Interviewer: The target is a Gfo/Idh/MocA-like oxidoreductase N-terminal domain-containing protein from Mesangiospermae, possibly just one domain of it.

Target sequence: MANPSPPGIAILGAGIFVKTQYIPRLAEISDLVNLKAIWSRSEESAKGAVEVARKHFPGVECKWGDEGLNEIIQDTSILGVAVVIAGQTQVEMSLKMLKAGKHVLQGDFSTSLIRKECIFSCL

Starting minibinder: GLEERFNKVLKEIKEYGVSKIKVKRDNNLITFTFFNFKKLSDKQKKEVFLDFHKLMIILIIALNLKLTNVSVKKVDEDGEEGLQIIFEAKPQ

Predicted complex (target, then binder):
């Protein structure tokens, strides 16, 4: 049975792929999941992605930097995070979120990474 | 229902170019095998990745399942190379 309100997730990452591909695809299941926050290292990148997401997820919040990440960690309404960040920081971020009790959806969009890492789940 | 939504996403993944998808559930284990994944273009791989995230969201968040173990391995079934993802999943 579906919940009265959809469970929440956040996106860690705010690049072009997030804005043009990930957010529109996630919107296809907006009745099953709510996007509560988008995080990036910089405020400008996070704002750009939130602007795209707002028409599909009106309540989405813009988070950035260490403070924004801590807010996502402490928000118990955010059950999981999608780590859509390129490069070596992806593993470190995924481990941090797992330690914080979040489900983690991870993947790199390069062809070489798909064979190594797909999805991590909260313990 | 949610099962129909799940199956619709599986169908979409096949339409992006995965030649065959096996889904097997044995008690608490859910196994996905995606065939011909290595031969997909970069664009096709991205589409499959996007829909795989939708599948995982459905399993983890909408169906409230706890995934406790994840392993990824290559398989070869009758000369067809596959990428196999195995979950241990329990209701929360």
């Amino acid at each position: 049975m579906a919940n009265p309100s959809p469970p929440g997730i956040a996106i860690l990452g705010a690049g072009i792929f997030v804005k043009t591909q990930y957010i529109p695809r996630l919107a296809e299941i907006s009745d099953l999941v709510n996007l509560k926050a988008i995080w990036s290292r910089s405020e400008e990148s996070a704002k750009g992605a939130v602007e795209v997401a707002r028409k599909h997820f009106p309540g989405v919040e813009c988070k950035w930097g260490d403070e924004g990440l801590n807010e996502i960690i402490q928000d118990t309404s955010i059950l999981g995070v999608a780590v859509v960040i390129a490069g070596q920081t992806q593993v470190e971020m995924s481990l941090k979120m797992l330690k914080a009790g979040k489900h983690v959806l991870q993947g790199d969009f390069s062809t070489s990474l798909i064979r190594k890492e797909c999805i991590f789940s909260c313990l | 229902g949610l099962e129909e939504r799940f199956n619709k996403v599986l169908k979409e993944i096949k339409e992006y170019g995965v030649s065959k998808i096996k889904v097997k559930r044995d008690n608490n284990l859910i196994t996905f095998t995606f065939f011909n994944f290595k031969k997909l273009s970069d664009k096709q791989k991205k589409e499959v990745f996007l829909d795989f995230h939708k599948l995982m969201i459905i399993l983890i968040i909408a169906l409230n399942l706890k995934l406790t173990n994840v392993s990824v391995k290559k398989v070869d079934e009758d000369g067809e190379e596959g990428l196999q993802i195995i979950f241990e999943a329990k209701p929360q």

Designer: Every structure and binding outcome here is predicted, not measured.

Interviewer: I57, in the binder's second helix, rests against the target's I29, V33 and L105. Is I57S a gain-of-affinity substitution?

Designer: No, predicted affinity falls sharply, and no reliable binding arrangement emerges. Serine is probably too small and polar to fill this hydrophobic patch.

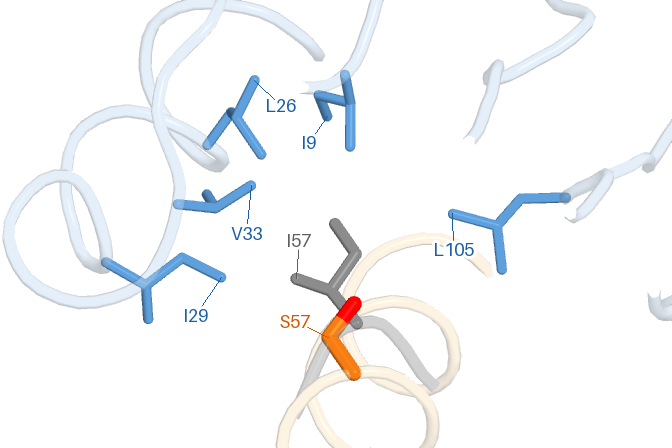
I57S overlaid on the parent complex near target I9, L26, I29, V33 and L105, with the old side chain gray, the new one orange and target residues blue. These views use one predicted model apiece and draw its polar contacts as dashes; some don't hold up in repeat predictions, and the text doesn't count them.

Interviewer: F52, in the same helix, has no steady contact with the target. Can I order F52K without worrying about losing binding?

Designer: No, binding is expected to drop steeply, and the complex becomes uncertain. The contacts don't explain this, though the ring may support the binder's own fold.

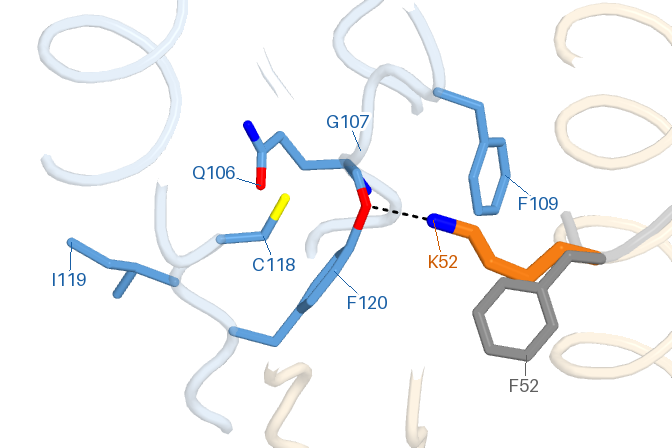
F52K with target Q106, G107, F109, C118, I119 and F120.

Interviewer: K45, earlier in that helix, also lacks a consistent target partner. Is the K45I variant a poorer binder than the parent sequence?

Designer: Yes, it is predicted to be poorer. Isoleucine reaches the target's I114 and R115, but the binder's K46 loses touch with target F17. The new contacts may come at the expense of the neighboring fit.

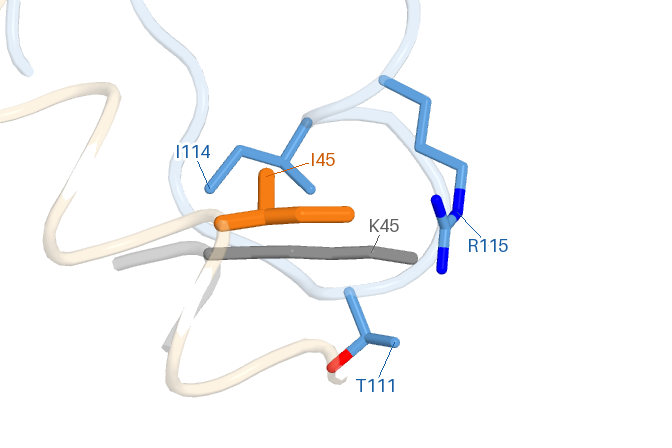
K45I with target T111, I114 and R115.

Interviewer: K46 itself lies against the target's F17. Does the K46F variant still hold onto the target as well as before?

Designer: No, it is modelled to hold less well. The ring settles on target F109 instead of F17, and the binder's L50 loses target Q21. A flexible lysine may fit this spot more easily than a rigid ring.

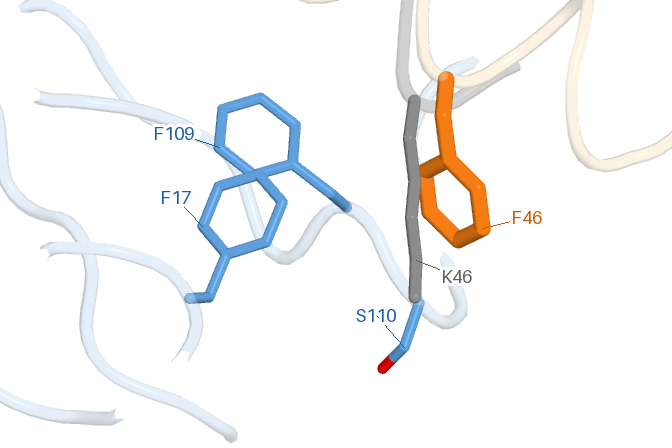
K46F with target F17, F109 and S110.

Interviewer: L50, a turn further along, nestles among the target's F17, Q21, Y22 and R25. Does L50Q raise affinity?

Designer: No, it greatly reduces predicted affinity. Glutamine keeps F17, Q21 and R25 and even hydrogen-bonds to R25, but loses Y22. That bond apparently cannot replace leucine's nonpolar fit beside the aromatic rings.

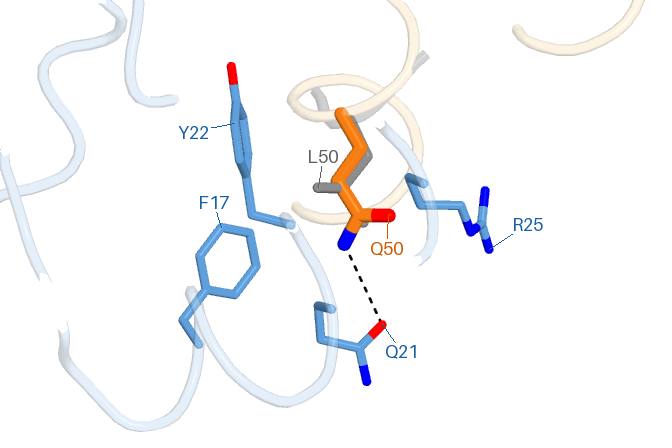
L50Q with target F17, Q21, Y22 and R25.

Interviewer: L50E puts a negative charge in place of that leucine, next to target R25. Can I order it without risking binding?

Designer: No, binding likely drops a long way, and the prediction finds no convincing placement. Partly burying a charge beside target F17 and Y22 probably costs more than pairing with arginine could return.

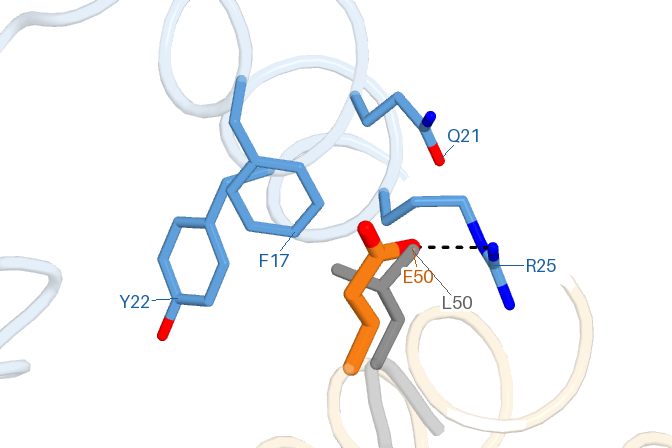
L50E with target F17, Q21, Y22 and R25.

Interviewer: H53, also in the second helix, hydrogen-bonds to the target's Y22 and leans on both Y22 and L105. Is H53W a poorer binder than the parent sequence?

Designer: Yes, far poorer by prediction, with no trustworthy model of the complex. Tryptophan may be too bulky to reproduce histidine's fit and hydrogen bond.

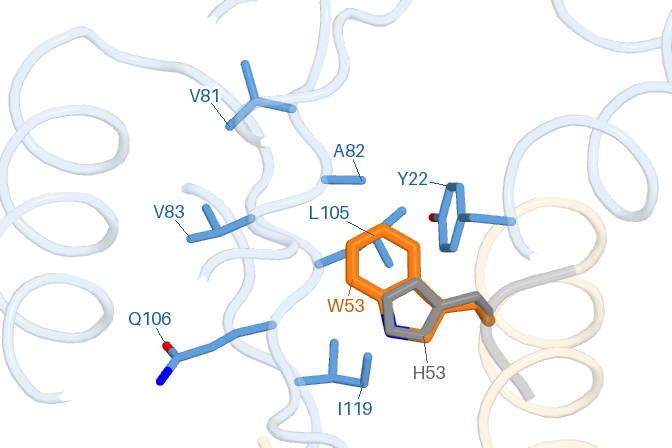
H53W overlaid on the parent complex near target Y22, V81, A82, V83, L105, Q106 and I119.

Interviewer: With the smaller, nonpolar leucine replacing that histidine, does H53L hold on as well as the parent?

Designer: No, its computed hold is much weaker. Leucine still touches target Y22 but loses the hydrogen bond and L105. The binder's L50 also loses Y22, while its K66 picks up target C122. Hydrophobicity alone seems insufficient here.

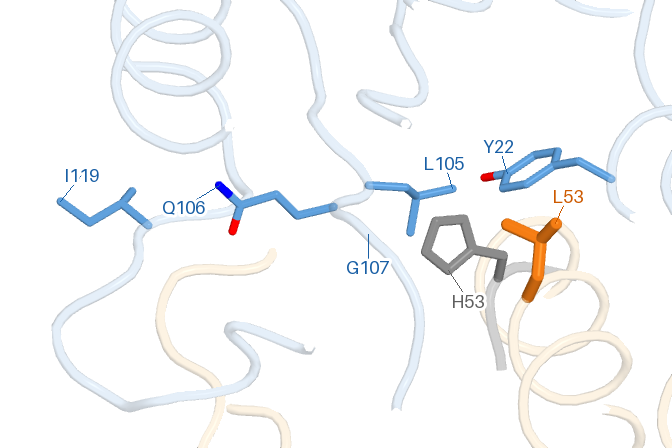
H53L with target Y22, L105, Q106, G107 and I119.

Interviewer: Back to L50, among the target's F17, Q21, Y22 and R25. Is L50K a gain-of-affinity substitution?

Designer: No, predicted affinity plunges, and the binding arrangement is unresolved. Lysine could repel target R25, but since glutamine and glutamate also fare badly, the shared problem is probably the loss of a nonpolar side chain.

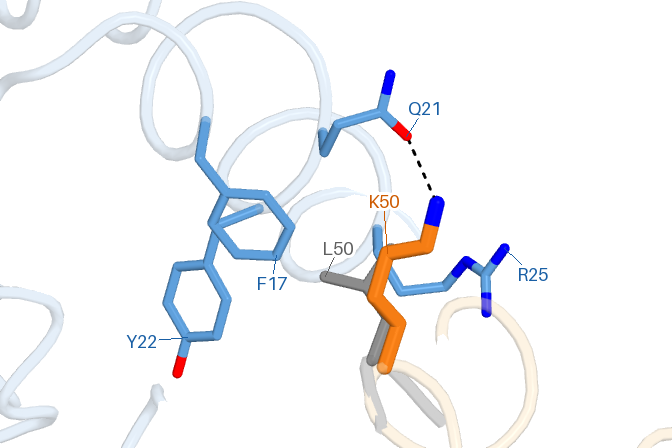
L50K with target F17, Q21, Y22 and R25.

Interviewer: I60, late in the second helix, sits against the target's H103. Is I60N safe to order as far as binding goes?

Designer: No, binding likely drops. Asparagine stays against H103 and adds a hydrogen bond to it. That may not repay the cost of stripping water from an amide and giving up isoleucine's hydrophobic surface.

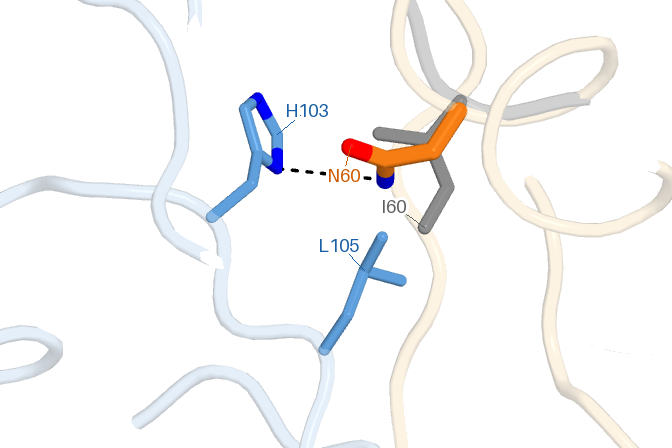
I60N with target H103 and L105.

Interviewer: K54, in the middle of that helix, touches the target's R25 and I29. It forms a salt bridge with target E28 but sits close to R25's positive charge. Is K54N a poorer binder than the parent?

Designer: No, it is predicted to bind far better, and it becomes the parent sequence. Asparagine keeps R25 and I29 and hydrogen-bonds to R25's backbone. The binder's V48 also gains target F109, and its I58 gains target I29. Relief from repulsion and a closer fit plausibly outweigh the lost salt bridge.

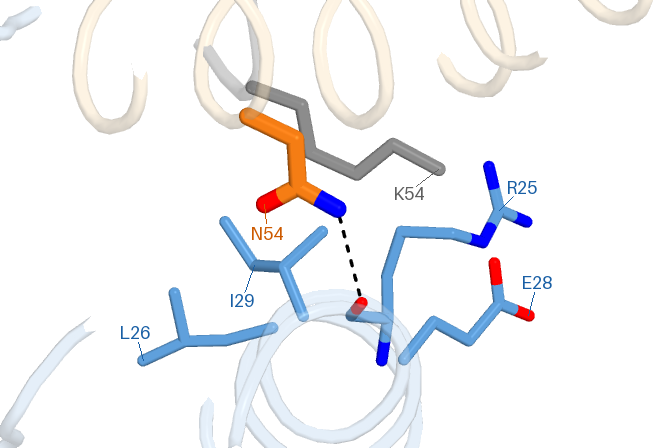
K54N with target R25, L26, E28 and I29.

Interviewer: In this parent, H53 still hydrogen-bonds to target Y22 and touches Y22 and L105. Does H53Q hold onto the target as well?

Designer: No, it is expected to hold less well. Glutamine keeps both neighbors but trades the Y22 hydrogen bond for one to the backbone of target Q106. The binder's V72 gains target R115, while its V48 and F49 lose target F109 and F17, respectively. Taken with tryptophan and leucine, this suggests that histidine's shape and its bond to Y22 both matter.

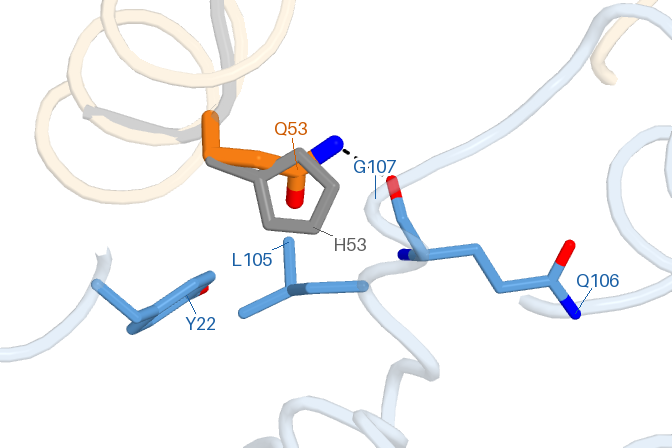
H53Q with target Y22, L105, Q106 and G107.

Interviewer: I60 still lies against target H103. Does I60Q improve affinity?

Designer: No, computed affinity falls heavily, and the binder has no dependable placement. As with asparagine, a polar amide seems a poor replacement for isoleucine here.

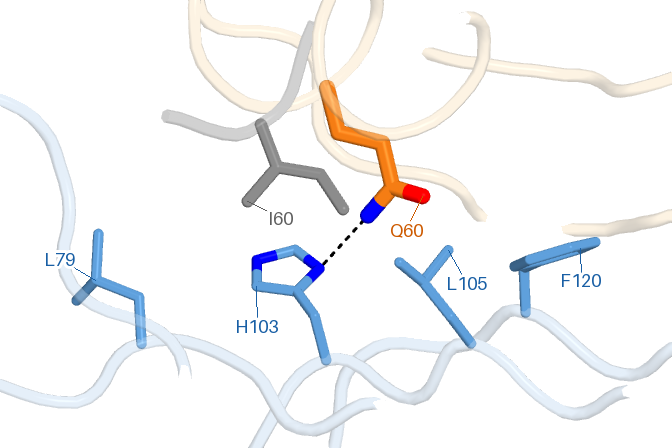
I60Q with target L79, H103, L105 and F120.

Interviewer: V9, in the binder's first helix, makes no lasting target contact. Can I order V9I without worrying about losing binding?

Designer: Yes, binding should improve according to the prediction, so V9I joins K54N in the parent sequence. Isoleucine just grazes target I29. Meanwhile, the binder's Y16 loses a hydrogen bond to target R25, and its F37 and V48 lose target F109. These contacts hardly explain the gain, though the extra carbon might snug up the binder's helices.

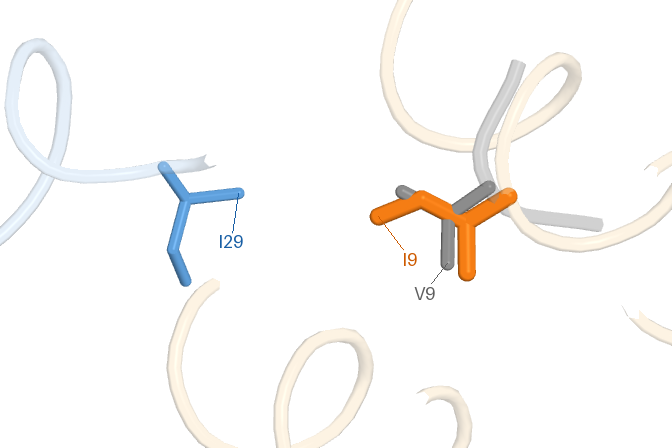
V9I with target I29.

Interviewer: L67, in the binder's third strand, lies against target H103 and makes a backbone hydrogen bond to it. Is L67E a poorer binder than the parent?

Designer: Yes, it is modelled as much poorer. Glutamate keeps no steady target contact, and the binder shifts. Its I57 loses target I9, and its I61 loses target G8 and I9. Leucine probably anchors this end of the interface, so even a backbone bond can depend on the side chain.

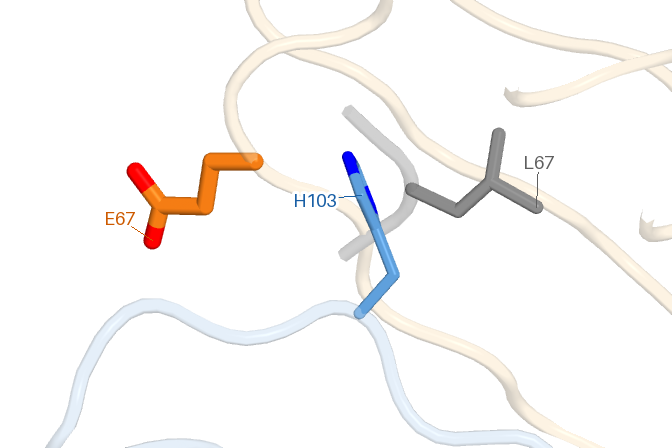
L67E near target H103, with the parent binder overlaid on the variant complex.

Interviewer: Y16, in the first helix, now only brushes target R25. Does Y16E hold on as well as before?

Designer: Yes, about as well by prediction, so the parent keeps tyrosine. Glutamate forms a salt bridge with R25, but the backbone hydrogen bond between binder E47 and R25 disappears. The two effects may cancel.

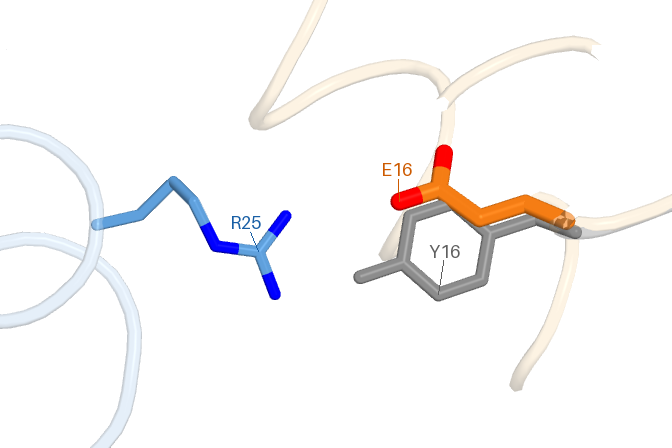
Y16E with target R25.

Interviewer: V70, in a binder loop, makes only glancing contact with target C118. Is V70Y a gain-of-affinity substitution?

Designer: No, predicted affinity is essentially unchanged, and the change is not kept. Tyrosine rests against target I119. This peripheral spot seems to have room for a ring without rewarding it.

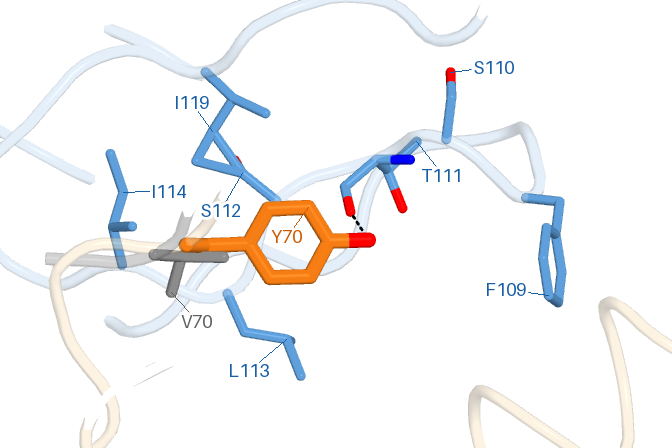
V70Y with target F109, S110, T111, S112, L113, I114 and I119.

Interviewer: Which design comes out best overall?

Designer: V9I/K54N, which is predicted to bind far better than the starting design, with a confidently modelled interface.

Final sequence: GLEERFNKILKEIKEYGVSKIKVKRDNNLITFTFFNFKKLSDKQKKEVFLDFHNLMIILIIALNLKLTNVSVKKVDEDGEEGLQIIFEAKPQ

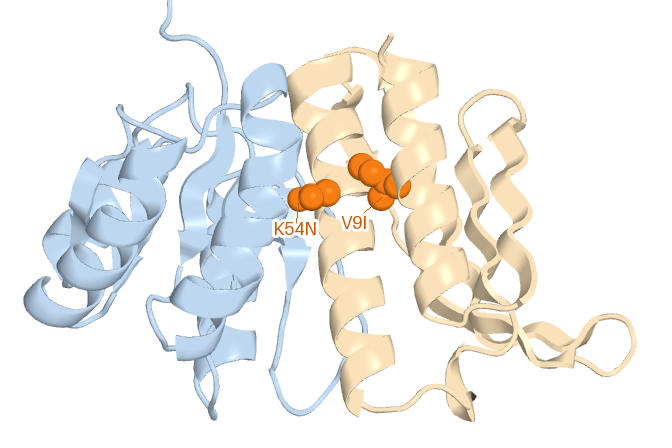
The final complex, with the target pale blue, the binder pale orange and the V9I and K54N side chains as orange spheres.

Interviewer: What does this target want from a binder?

Designer: The predictions favor an interface carried by the binder's second helix, with nonpolar side chains at its key points. They favor leucine at 50 against target F17 and Y22, isoleucine at 57 against target I9, I29, V33 and L105, and isoleucine at 60 beside target H103, backed by leucine at 67 in the strand. Position 53 does best as histidine bonded to target Y22. Position 54 prefers a short, neutral asparagine that bonds to the backbone of target R25, while the binder's E47 and D51 pair with that arginine's charge.

Around this core, the predictions favor isoleucine at binder position 9 and keeping K45, K46 and F52, while the changes tried at 16 and 70 make little difference. They argue against polar or charged replacements at 50, 57, 60 and 67, bulky rings at 46 and 53, and lysine beside target R25 at 50 or 54. A new hydrogen bond or salt bridge brings no predicted benefit here when it costs an existing hydrophobic fit or displaces another bond.